# Tuning a minibinder against ribosomal protein bL25

The target is large ribosomal subunit protein bL25 from Acetobacteraceae.

Target sequence: MAAKKFVELNVEMRAKAGKGAARATRREGLVPGVVYGGKSEPVMIAIDPRLIMRELHGSWRSQLYQILVDGKKTSVALMRSVQMHPVTDRPLHVDFQRMVAGQHIRVEIPVHFIGEDECPGFKRDGVLNTVYHSVEINCDVDHIPEAFVADLTGLDIHDTISWSQLKGTENVTHTNQNEEDFVIASISAPTIAVEVEDEAAEGAEGETAEAATEAAASEE

Starting minibinder sequence: SEDEELLREYRRALRRLMRKPGADYDDFFEIWVEFLQKYPKLGEEIHDILMEEYREFLEEKRRQ

Modelled complex:
């Protein structure tokens, strides 16, 4: 069995919480943060903003992080939120929730779409309308899926793909209380191209070929 | 229950910040950490409430 790899984040412990302490931490060039959860006392931390910005480019909402306080491994956590300054777009605060073995947690898992090349709807210029780019689930902390897979193979215009059709949903329960089997995405007809294509196909066969530039036959 | 009463008190404290002139996200953070330190068993619930109220605060600030 391969050991699970966690992204390591080095942090510094800070002794004081509160508004003044958070601002002082930022003046030192660090981002104030909290490690909470696991029925343990929260730990006040400070972390390099470059580490936070790096992680924001990835799937940080479902990534487990090994927290290192002064180089010493402490807890494994999820990054739950990052507050950004509305003007400078710099991180102001970061929150980590400790993971406890056997715990069920709420986590947001991205949805990946495959089979676009084998989707009849797309060959007819259909458009994918994504309702959920990610789904919040309740799962065992030891079995967090990396992603759900929505296979578009064989889907045509007006078809949908729902929660029950996603791959990777074994052993997890979604948190959408409104619907047991909610729609993840659908394929819609193009507003103009489908209607134009049907009517233009009849006309375009008559016009052929000095085909100016684009598949639509003429610009005007 | 006692936990429900606590969470109600916490939400009320956050909502008072929305009415306070000059309030910012550090004020929300301060209240959040205070409750989190006293009641670590409710950490997820306290964080969920923070995010709900902070989002509403941002919407109010945007209208102003």
């Amino acid at each position: 069995m391969a050991a699970k790899k966690f992204v390591e984040l080095n942090v510094e412990m800070r002794a004081k919480a509160g508004k003044g302490a958070a601002r002082a931490t930022r003046r030192e060039g660090l981002v104030p943060g909290v490690v909470y959860g696991g029925k343990s006392e929260p730990v006040m931390i400070a972390i390099d903003p470059r580490l936070i910005m790096r992680e924001l480019h990835g799937s940080w909402r479902s990534q487990l992080y090994q927290i290192l306080v002064d180089g010493k491994k402490t807890s494994v956590a999820l990054m739950r939120s990052v507050q950004m300054h509305p003007v400078t777009d710099r991180p102001l605060h970061v929150d980590f929730q400790r993971m406890v073995a056997g715990q069920h947690i709420r986590v947001e898992i991205p949805v990946h779409f495959i089979g676009e090349d084998e989707c009849p709807g797309f060959k007819r210029d259909g458009v994918l309308n994504t309702v959920y780019h990610s789904v919040e689930i309740n799962c065992d902390v030891d079995h967090i899926p990396e992603a759900f897979v929505a296979d578009l193979t064989g889907l045509d215009i007006h078809d949908t793909i729902s929660w029950s059709q996603l791959k990777g949903t074994e052993n997890v329960t979604h948190t959408n209380q409104n619907e047991e089997d909610f729609v993840i995405a659908s394929i819609s007809a193009p507003t103009i191209a489908v209607e134009v294509e049907d009517e233009a196909a009849e006309g375009a066969e008559g016009e052929t070929a000095e085909a100016a530039t684009e598949a639509a036959a003429s610009e005007e | 229950s006692e936990d429900e009463e606590l969470l109600r008190e916490y939400r009320r404290a956050l909502r008072r910040l929305m009415r306070k002139p000059g309030a910012d996200y550090d004020d929300f953070f301060e209240i959040w950490v205070e409750f989190l330190q006293k009641y670590p068993k409710l950490g997820e619930e306290i964080h969920d409430i923070l995010m709900e109220e902070y989002r509403e605060f941002l919407e109010e600030k945007r209208r102003q």

Every structure and outcome here is computed by a model, and none has been tested experimentally.

## 1. Y25L, D26M, L36I, Q37A

In the starting binder, the first reference, Y25 touches target L92, while D26 touches target K19 and forms salt bridges with R23 and R26. Binder L36 contacts target Y36 and P42, and binder Q37 contacts target M44. Are these four replacements an upgrade?

Prediction: No, a large downgrade. The model cannot place the mutant reliably. Losing an acid beside a basic patch is a plausible cause, though any replacement could contribute.

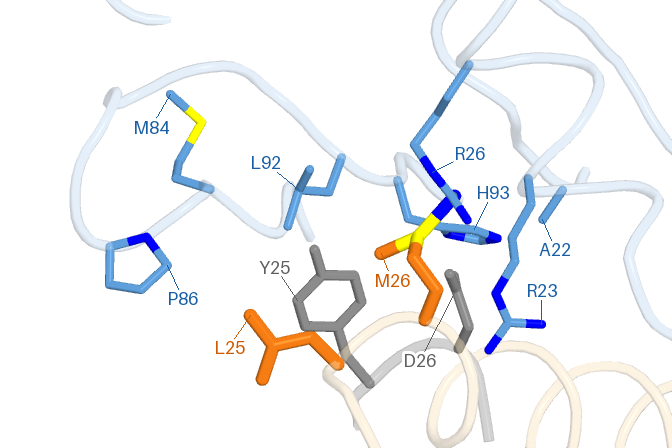
Binder D26M and Y25L near target R23, R26 and L92, with old side chains gray, new ones orange and target residues blue. These views use one predicted model apiece and draw its polar contacts as dashes; the text follows the consensus of the predictions, so the two can differ.

## 2. G43R, D48N

Binder G43 grazes target Y36, and binder D48 forms a salt bridge with target R106. Does this pair improve predicted binding, or is it a liability?

Prediction: It's a major liability, leaving no dependable pose. Asparagine cannot keep the salt bridge, and arginine may be too bulky for glycine's place.

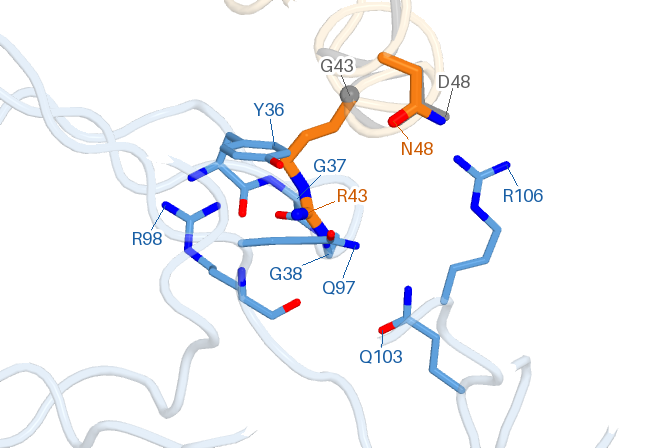
Binder G43R and D48N, overlaid on the reference pose, near target Y36 and R106.

## 3. E30D, W32F

Binder E30 touches target G18, and binder W32 lies against target V34, H93 and D95. What is the expected binding outcome of shortening both?

Prediction: Probably improved binding, and this mutant becomes the reference. D30 keeps target G18 and adds K19, hydrogen bonding to its backbone. F32 only brushes target V34, and binder Q37 loses target M44. The new hydrogen bond may outweigh the lost packing, but neither replacement is tested alone.

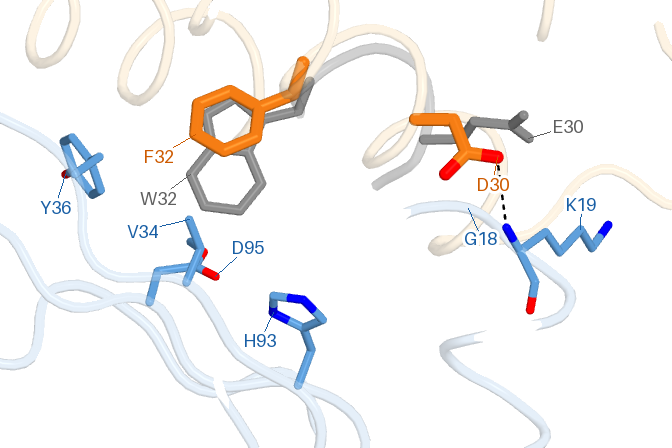
Binder W32F and E30D with target G18, K19, V34 and H93.

## 4. D26E, F32E, V33L, L36Q

Binder D26 touches target K19 and pairs with R26. Binder F32 skims target V34, binder V33 meets target M44, and binder L36 meets target Y36 and P42. Is this mutant predicted to bind more strongly?

Prediction: No, it appears to bind far more weakly, with no convincing placement. Putting polar groups at 32 and 36 probably spoils the binder's hydrophobic face.

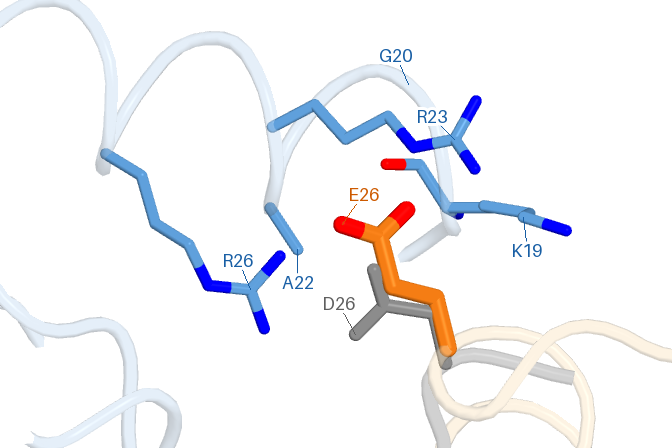
Binder D26E, overlaid on the reference pose, near target K19, R23 and R26.

## 5. F29H, H47M

Binder F29 rests against target V34 and H93. Binder H47 contacts and hydrogen bonds to target Y36 and D95. In which direction do these replacements shift predicted affinity?

Prediction: Neither direction; affinity is likely unchanged, so the reference stays. H29 keeps both neighbors and adds a hydrogen bond to target D95. M47 makes no hydrogen bonds but touches target Y36, S81 and D95, and binder F32 gains target Y36. The gains and losses may cancel.

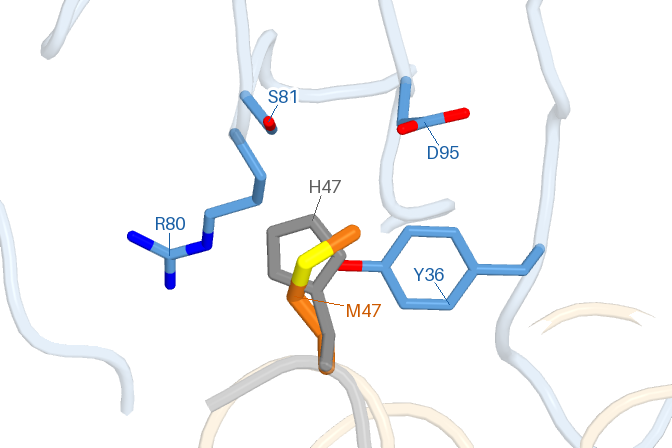
Binder H47M among target Y36, R80, S81 and D95.

## 6. D27E, F29A, L36F, Q37R

Binder D27 forms a salt bridge with target K19, and binder F29 covers target V34 and H93. Binder L36 and Q37 both touch target P42, with L36 also reaching target Y36. How would you describe this mutant's impact on binding?

Prediction: Strongly negative, most likely; no trustworthy complex emerges. Alanine removes a ring from the interface, and arginine brings positive charge near target K16. Either could be responsible.

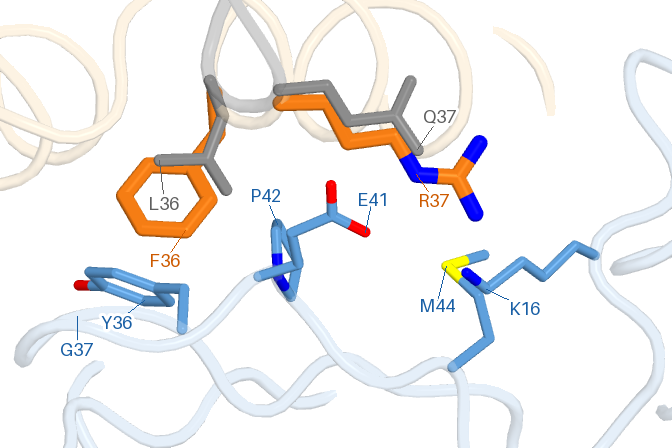
Binder L36F and Q37R near target K16, Y36 and P42.

## 7. D24W, V33Y

Binder D24 forms salt bridges with target K19 and R23, and binder V33 touches target M44. Are two aromatic replacements an upgrade?

Prediction: No, a steep downgrade. W24 makes only glancing contact with target R23 and H85. Y33 touches target V34, M44 and H93 and hydrogen bonds to R14 and H93. However, binder D26 loses target K19, D27 loses its salt bridge there, and D30 loses target G18. The new contacts apparently cannot repay the loosened hold on this basic region.

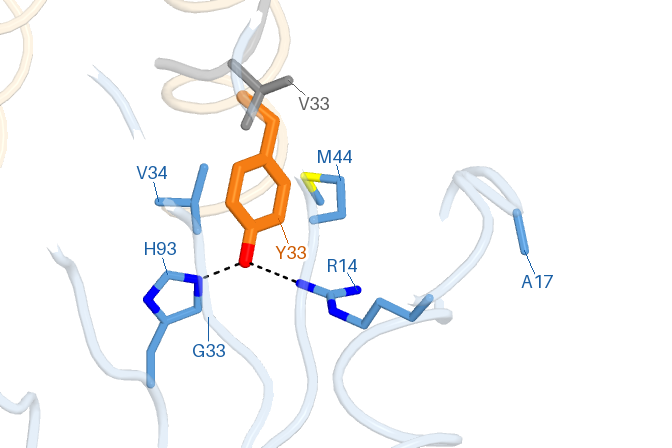
Binder V33Y with target R14, V34, M44 and H93.

## 8. F29H, L36Y, P40E, H47V

Binder F29 contacts target V34 and H93, binder L36 contacts target Y36 and P42, and binder P40 brushes target K39 and S40. Binder H47 hydrogen bonds to target Y36 and D95. Do these replacements improve predicted binding, or are they a liability?

Prediction: They're a serious liability, and the mutant's position is uncertain. F29H was tolerated in mutant 5, so suspicion falls on the others. Tyrosine may crowd position 36, and valine may be too short at 47.

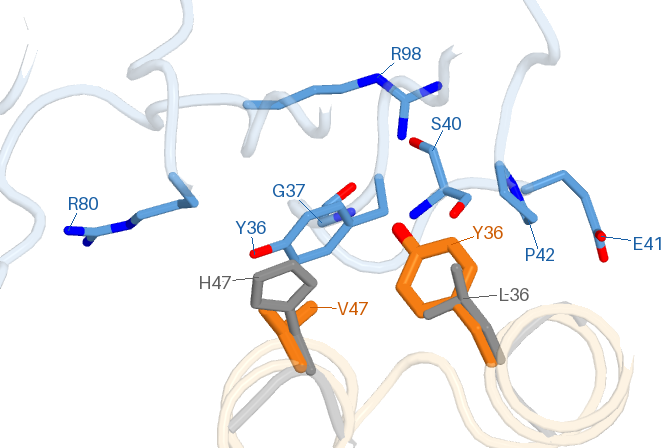
Binder H47V and L36Y, overlaid on the reference pose, near target Y36, P42 and R80.

## 9. Y25N, D48V

In the current reference, binder Y25 touches target Q83 and H93 and hydrogen bonds to D95. Binder D48 pairs with target R106. What is the expected binding outcome?

Prediction: Probably much diminished binding. N25 just grazes target L92, and V48 has no lasting contact. Binder D24 loses its salt bridge to target K19, binder D26 slips off K19, and binder F29 trades target V34 for Q83. As in mutant 2, removing the acid at 48 is a suspect, though not an isolated one.

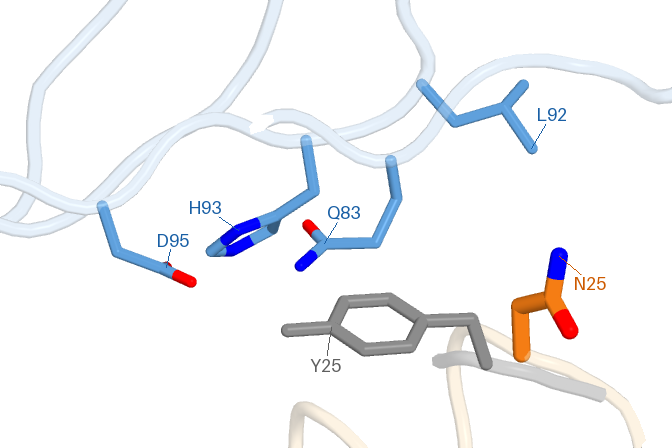
Binder Y25N near target Q83, L92, H93 and D95.

## 10. D24E, D26E, F29L, F32Y

Binder D24 pairs with target K19 and R23, while binder D26 touches target K19 and pairs with R26. Binder F29 contacts target V34 and H93, and binder F32 skims target V34. Is this mutant predicted to bind more strongly?

Prediction: No, it appears to bind much more weakly, with no settled pose. Every charge is preserved, so side-chain length and shape probably matter here.

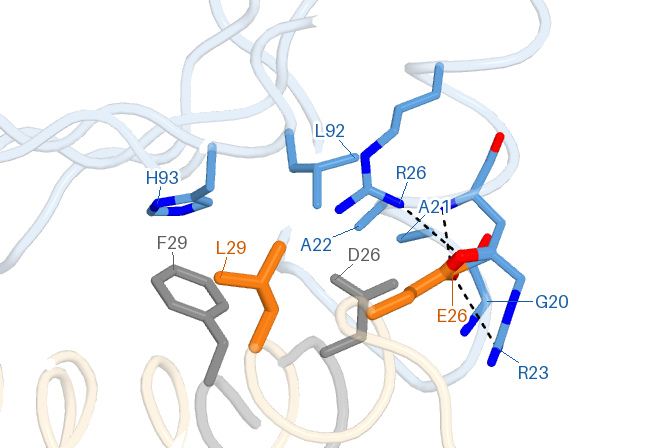
Binder D26E and F29L near target R23, R26 and H93.

## 11. D26E, H47Q

Binder D26 meets target K19 and R26, and binder H47 hydrogen bonds to target Y36 and D95. Predict the direction in which these replacements shift affinity.

Prediction: Sharply downward; affinity likely drops, and the model finds no reliable fit. D26E also appears in mutants 4 and 10, hinting that glutamate is too long here, but H47Q may share the blame.

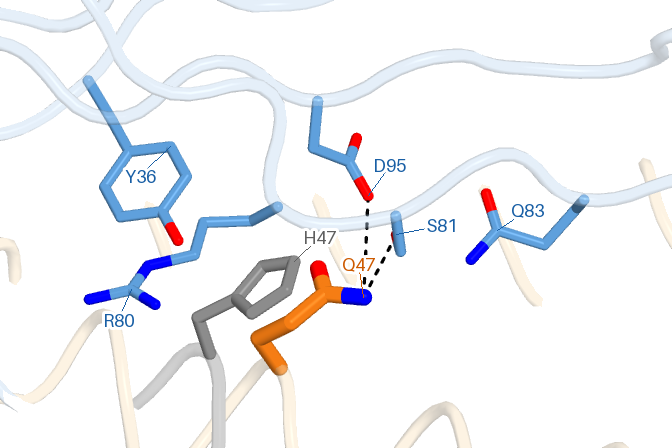
Binder H47Q among target Y36, S81 and D95.

## 12. Q37E, L50Y

Binder Q37 touches target P42, while binder L50 has no consistent target contact. How would you describe the impact of this pair on binding?

Prediction: Positive, most likely, and the mutant becomes the reference. E37 keeps target P42 and forms a salt bridge with K16. Y50 lies against target Q83 and hydrogen bonds to it. Binder Y25 moves from target Q83 and H93 to P86 and L92, binder D26 gains target A22, and binder D24 loses its salt bridge to target K19. Either new polar interaction could explain the gain.

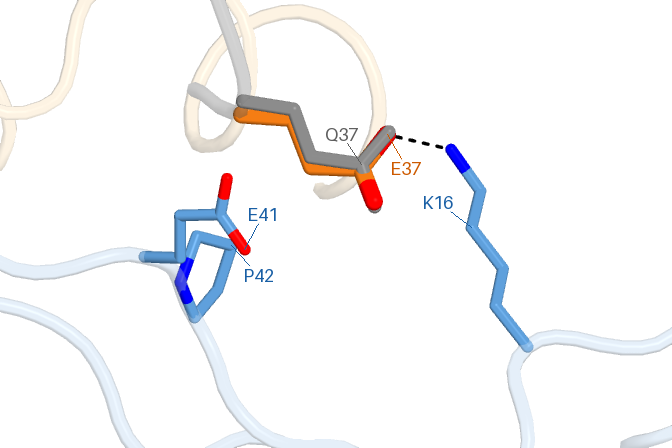
Binder Q37E with target K16, E41 and P42.

## 13. L14F, K20R, K41H, K61L

Binder K41 lightly touches target K39, while binder L14, K20 and K61 make no persistent target contact. Are these replacements an upgrade?

Prediction: Yes, an upgrade, and all four carry forward into the new reference. H41 still only brushes target K39, and the others stay off the interface. The contacts do not explain the gain.

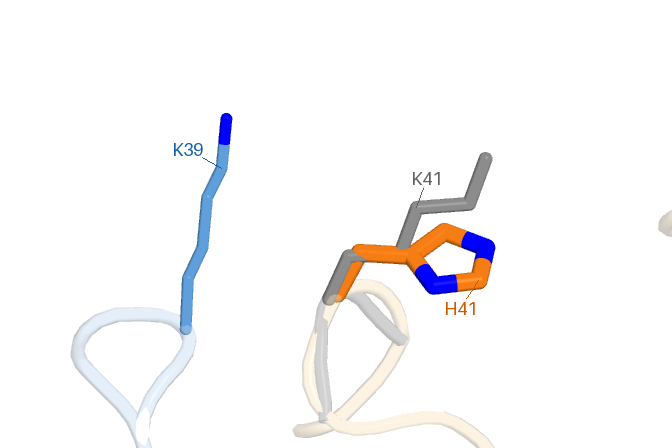
Binder K41H beside target K39.

## 14. Y25D, I31M

Binder Y25 now rests against target H85, P86 and L92, and binder I31 has no regular target contact. Does this pair improve predicted binding, or is it a liability?

Prediction: It's a liability. D25 keeps only target L92, and M31 remains uninvolved. Binder D26 and D27 gain target R23, and binder F29 gains target P32. However, binder F32 leaves target Y36, and the binder's E37 salt bridge and Y50 hydrogen bond disappear. These wider losses may account for the decline.

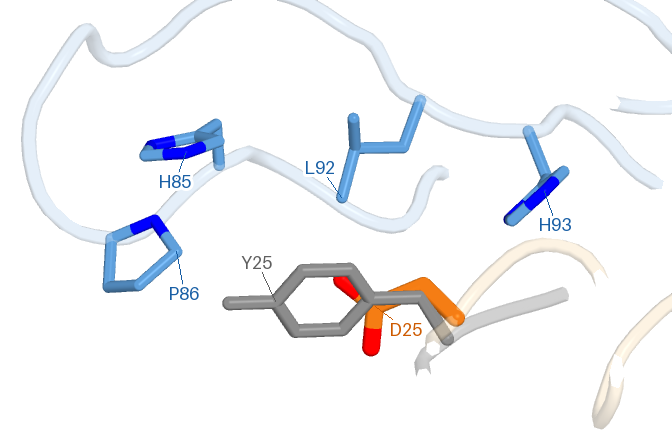
Binder Y25D near target H85, P86 and L92.

## 15. Y25D, F57W

Binder Y25 contacts target H85, P86 and L92, while binder F57 has no stable target partner. What is the expected binding outcome?

Prediction: Probably unchanged binding, so the reference stays. D25 again keeps only target L92, and W57 finds no partner. The ring at 25 seems dispensable here, unless W57 compensates indirectly.

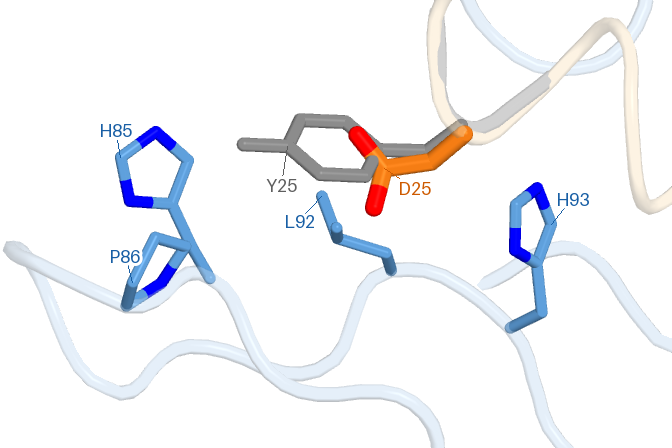
Binder Y25D with target H85, P86, L92 and H93.

## 16. E5R, Y25D

Binder E5, in the first helix, makes no sustained target contact, and binder Y25 touches target H85, P86 and L92. Is this mutant predicted to bind more strongly?

Prediction: No, it appears to bind more weakly. R5 stays uninvolved, D25 retains only target L92, and target V34 exchanges binder F32 for V33. Across its three mutants, Y25D may carry a cost that depends on the accompanying replacement.

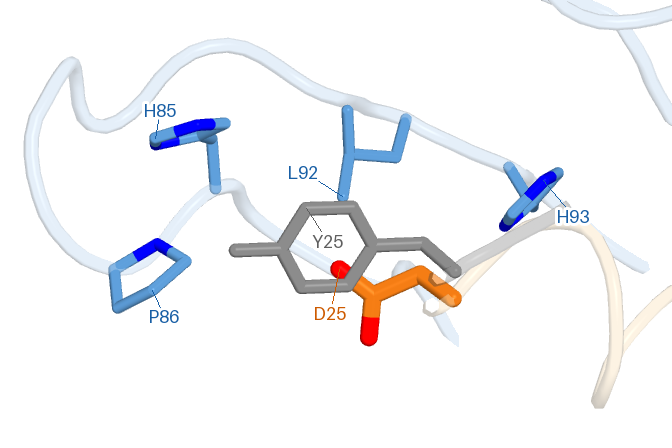
Binder Y25D beside target P86, L92 and H93.

## 17. F29L, E37W, G43M, H47Y

Binder F29 contacts target G33, V34, M44 and H93, and binder E37 touches target P42 and pairs with K16. Binder G43 grazes target Y36. Binder H47 lies against target Y36 and R80 and hydrogen bonds to S81 and D95. In which direction does predicted affinity shift?

Prediction: Far downward; affinity likely drops, and no credible pose remains. Three enlarged side chains may crowd the interface, while leucine may fill the site at 29 less well than a ring.

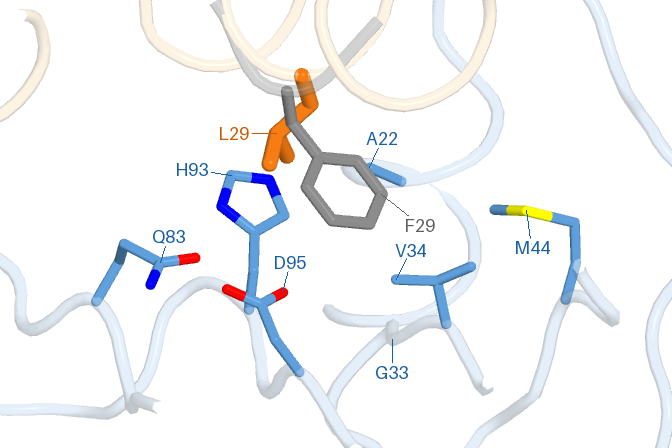
Binder F29L, overlaid on the reference pose, near target G33, V34, M44 and H93.

## 18. Y25F, E37Q

Binder Y25 touches target H85, P86 and L92, and binder E37 contacts target P42 and forms a salt bridge with K16. How would you describe this pair's impact on binding?

Prediction: Negligible, most likely, so the reference stays. F25 keeps target P86 and L92, Q37 keeps only target P42, and binder F32 loses target Y36. Neither the hydroxyl at 25 nor the salt bridge at 37 seems essential.

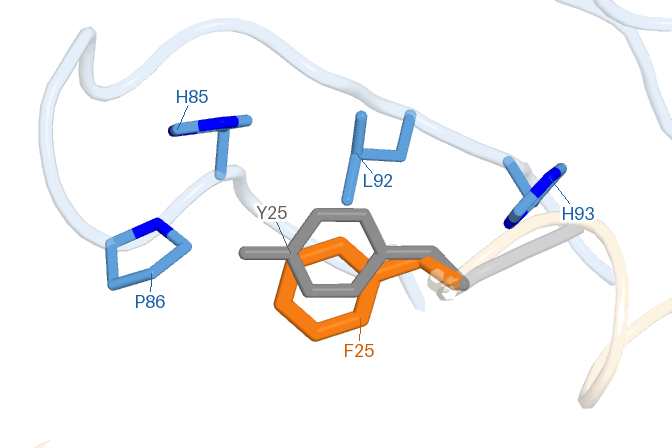
Binder Y25F near target H85, P86 and L92.

## What this target wants from a binder

The best design is mutant 13, which carries L14F, K20R, E30D, W32F, Q37E, K41H, L50Y and K61L. It is predicted to bind far better than the starting design, with a confidently modelled interface.

Final sequence: SEDEELLREYRRAFRRLMRRPGADYDDFFDIFVEFLEKYPHLGEEIHDIYMEEYREFLEELRRQ

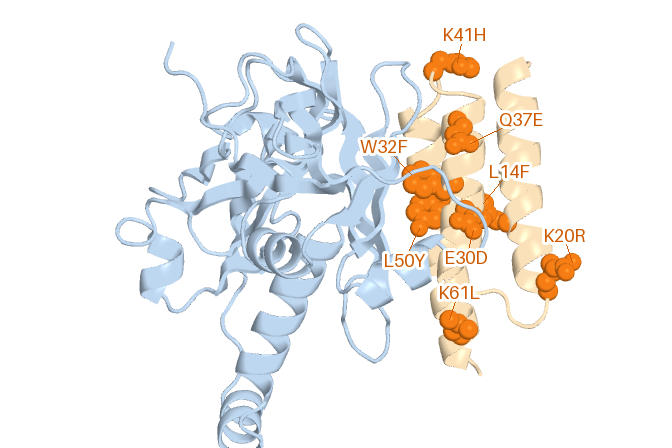
The final complex, with the target pale blue, the binder pale orange and side chains that differ from the start as orange spheres.

The predictions favor a largely hydrophobic second helix, with binder F29, F32, V33 and L36 covering target V34, Y36, P42, M44 and H93. Position 29 appears to prefer a ring. A ring at 25, against target P86 and L92, looks like a safer choice than a small polar residue.

Around this core, the predictions favor acids facing the target's arginines: binder D24 with R23, D26 with R26, E44 with R80 and D48 with R106. Binder E37 pairs with target K16 but seems optional. Along the third helix, binder H47 hydrogen bonds to target S81 and D95, although methionine is tolerated alongside F29H. Binder Y50 and Y54 offer rings and hydrogen bonds to target Q83 and the M84 backbone, respectively.

The predictions disfavor removing the acids at binder positions 24, 26 or 48, lengthening D26, enlarging G43, or replacing L36. Each of these changes comes with others, so they are warnings about combinations, and no single replacement is established as the cause.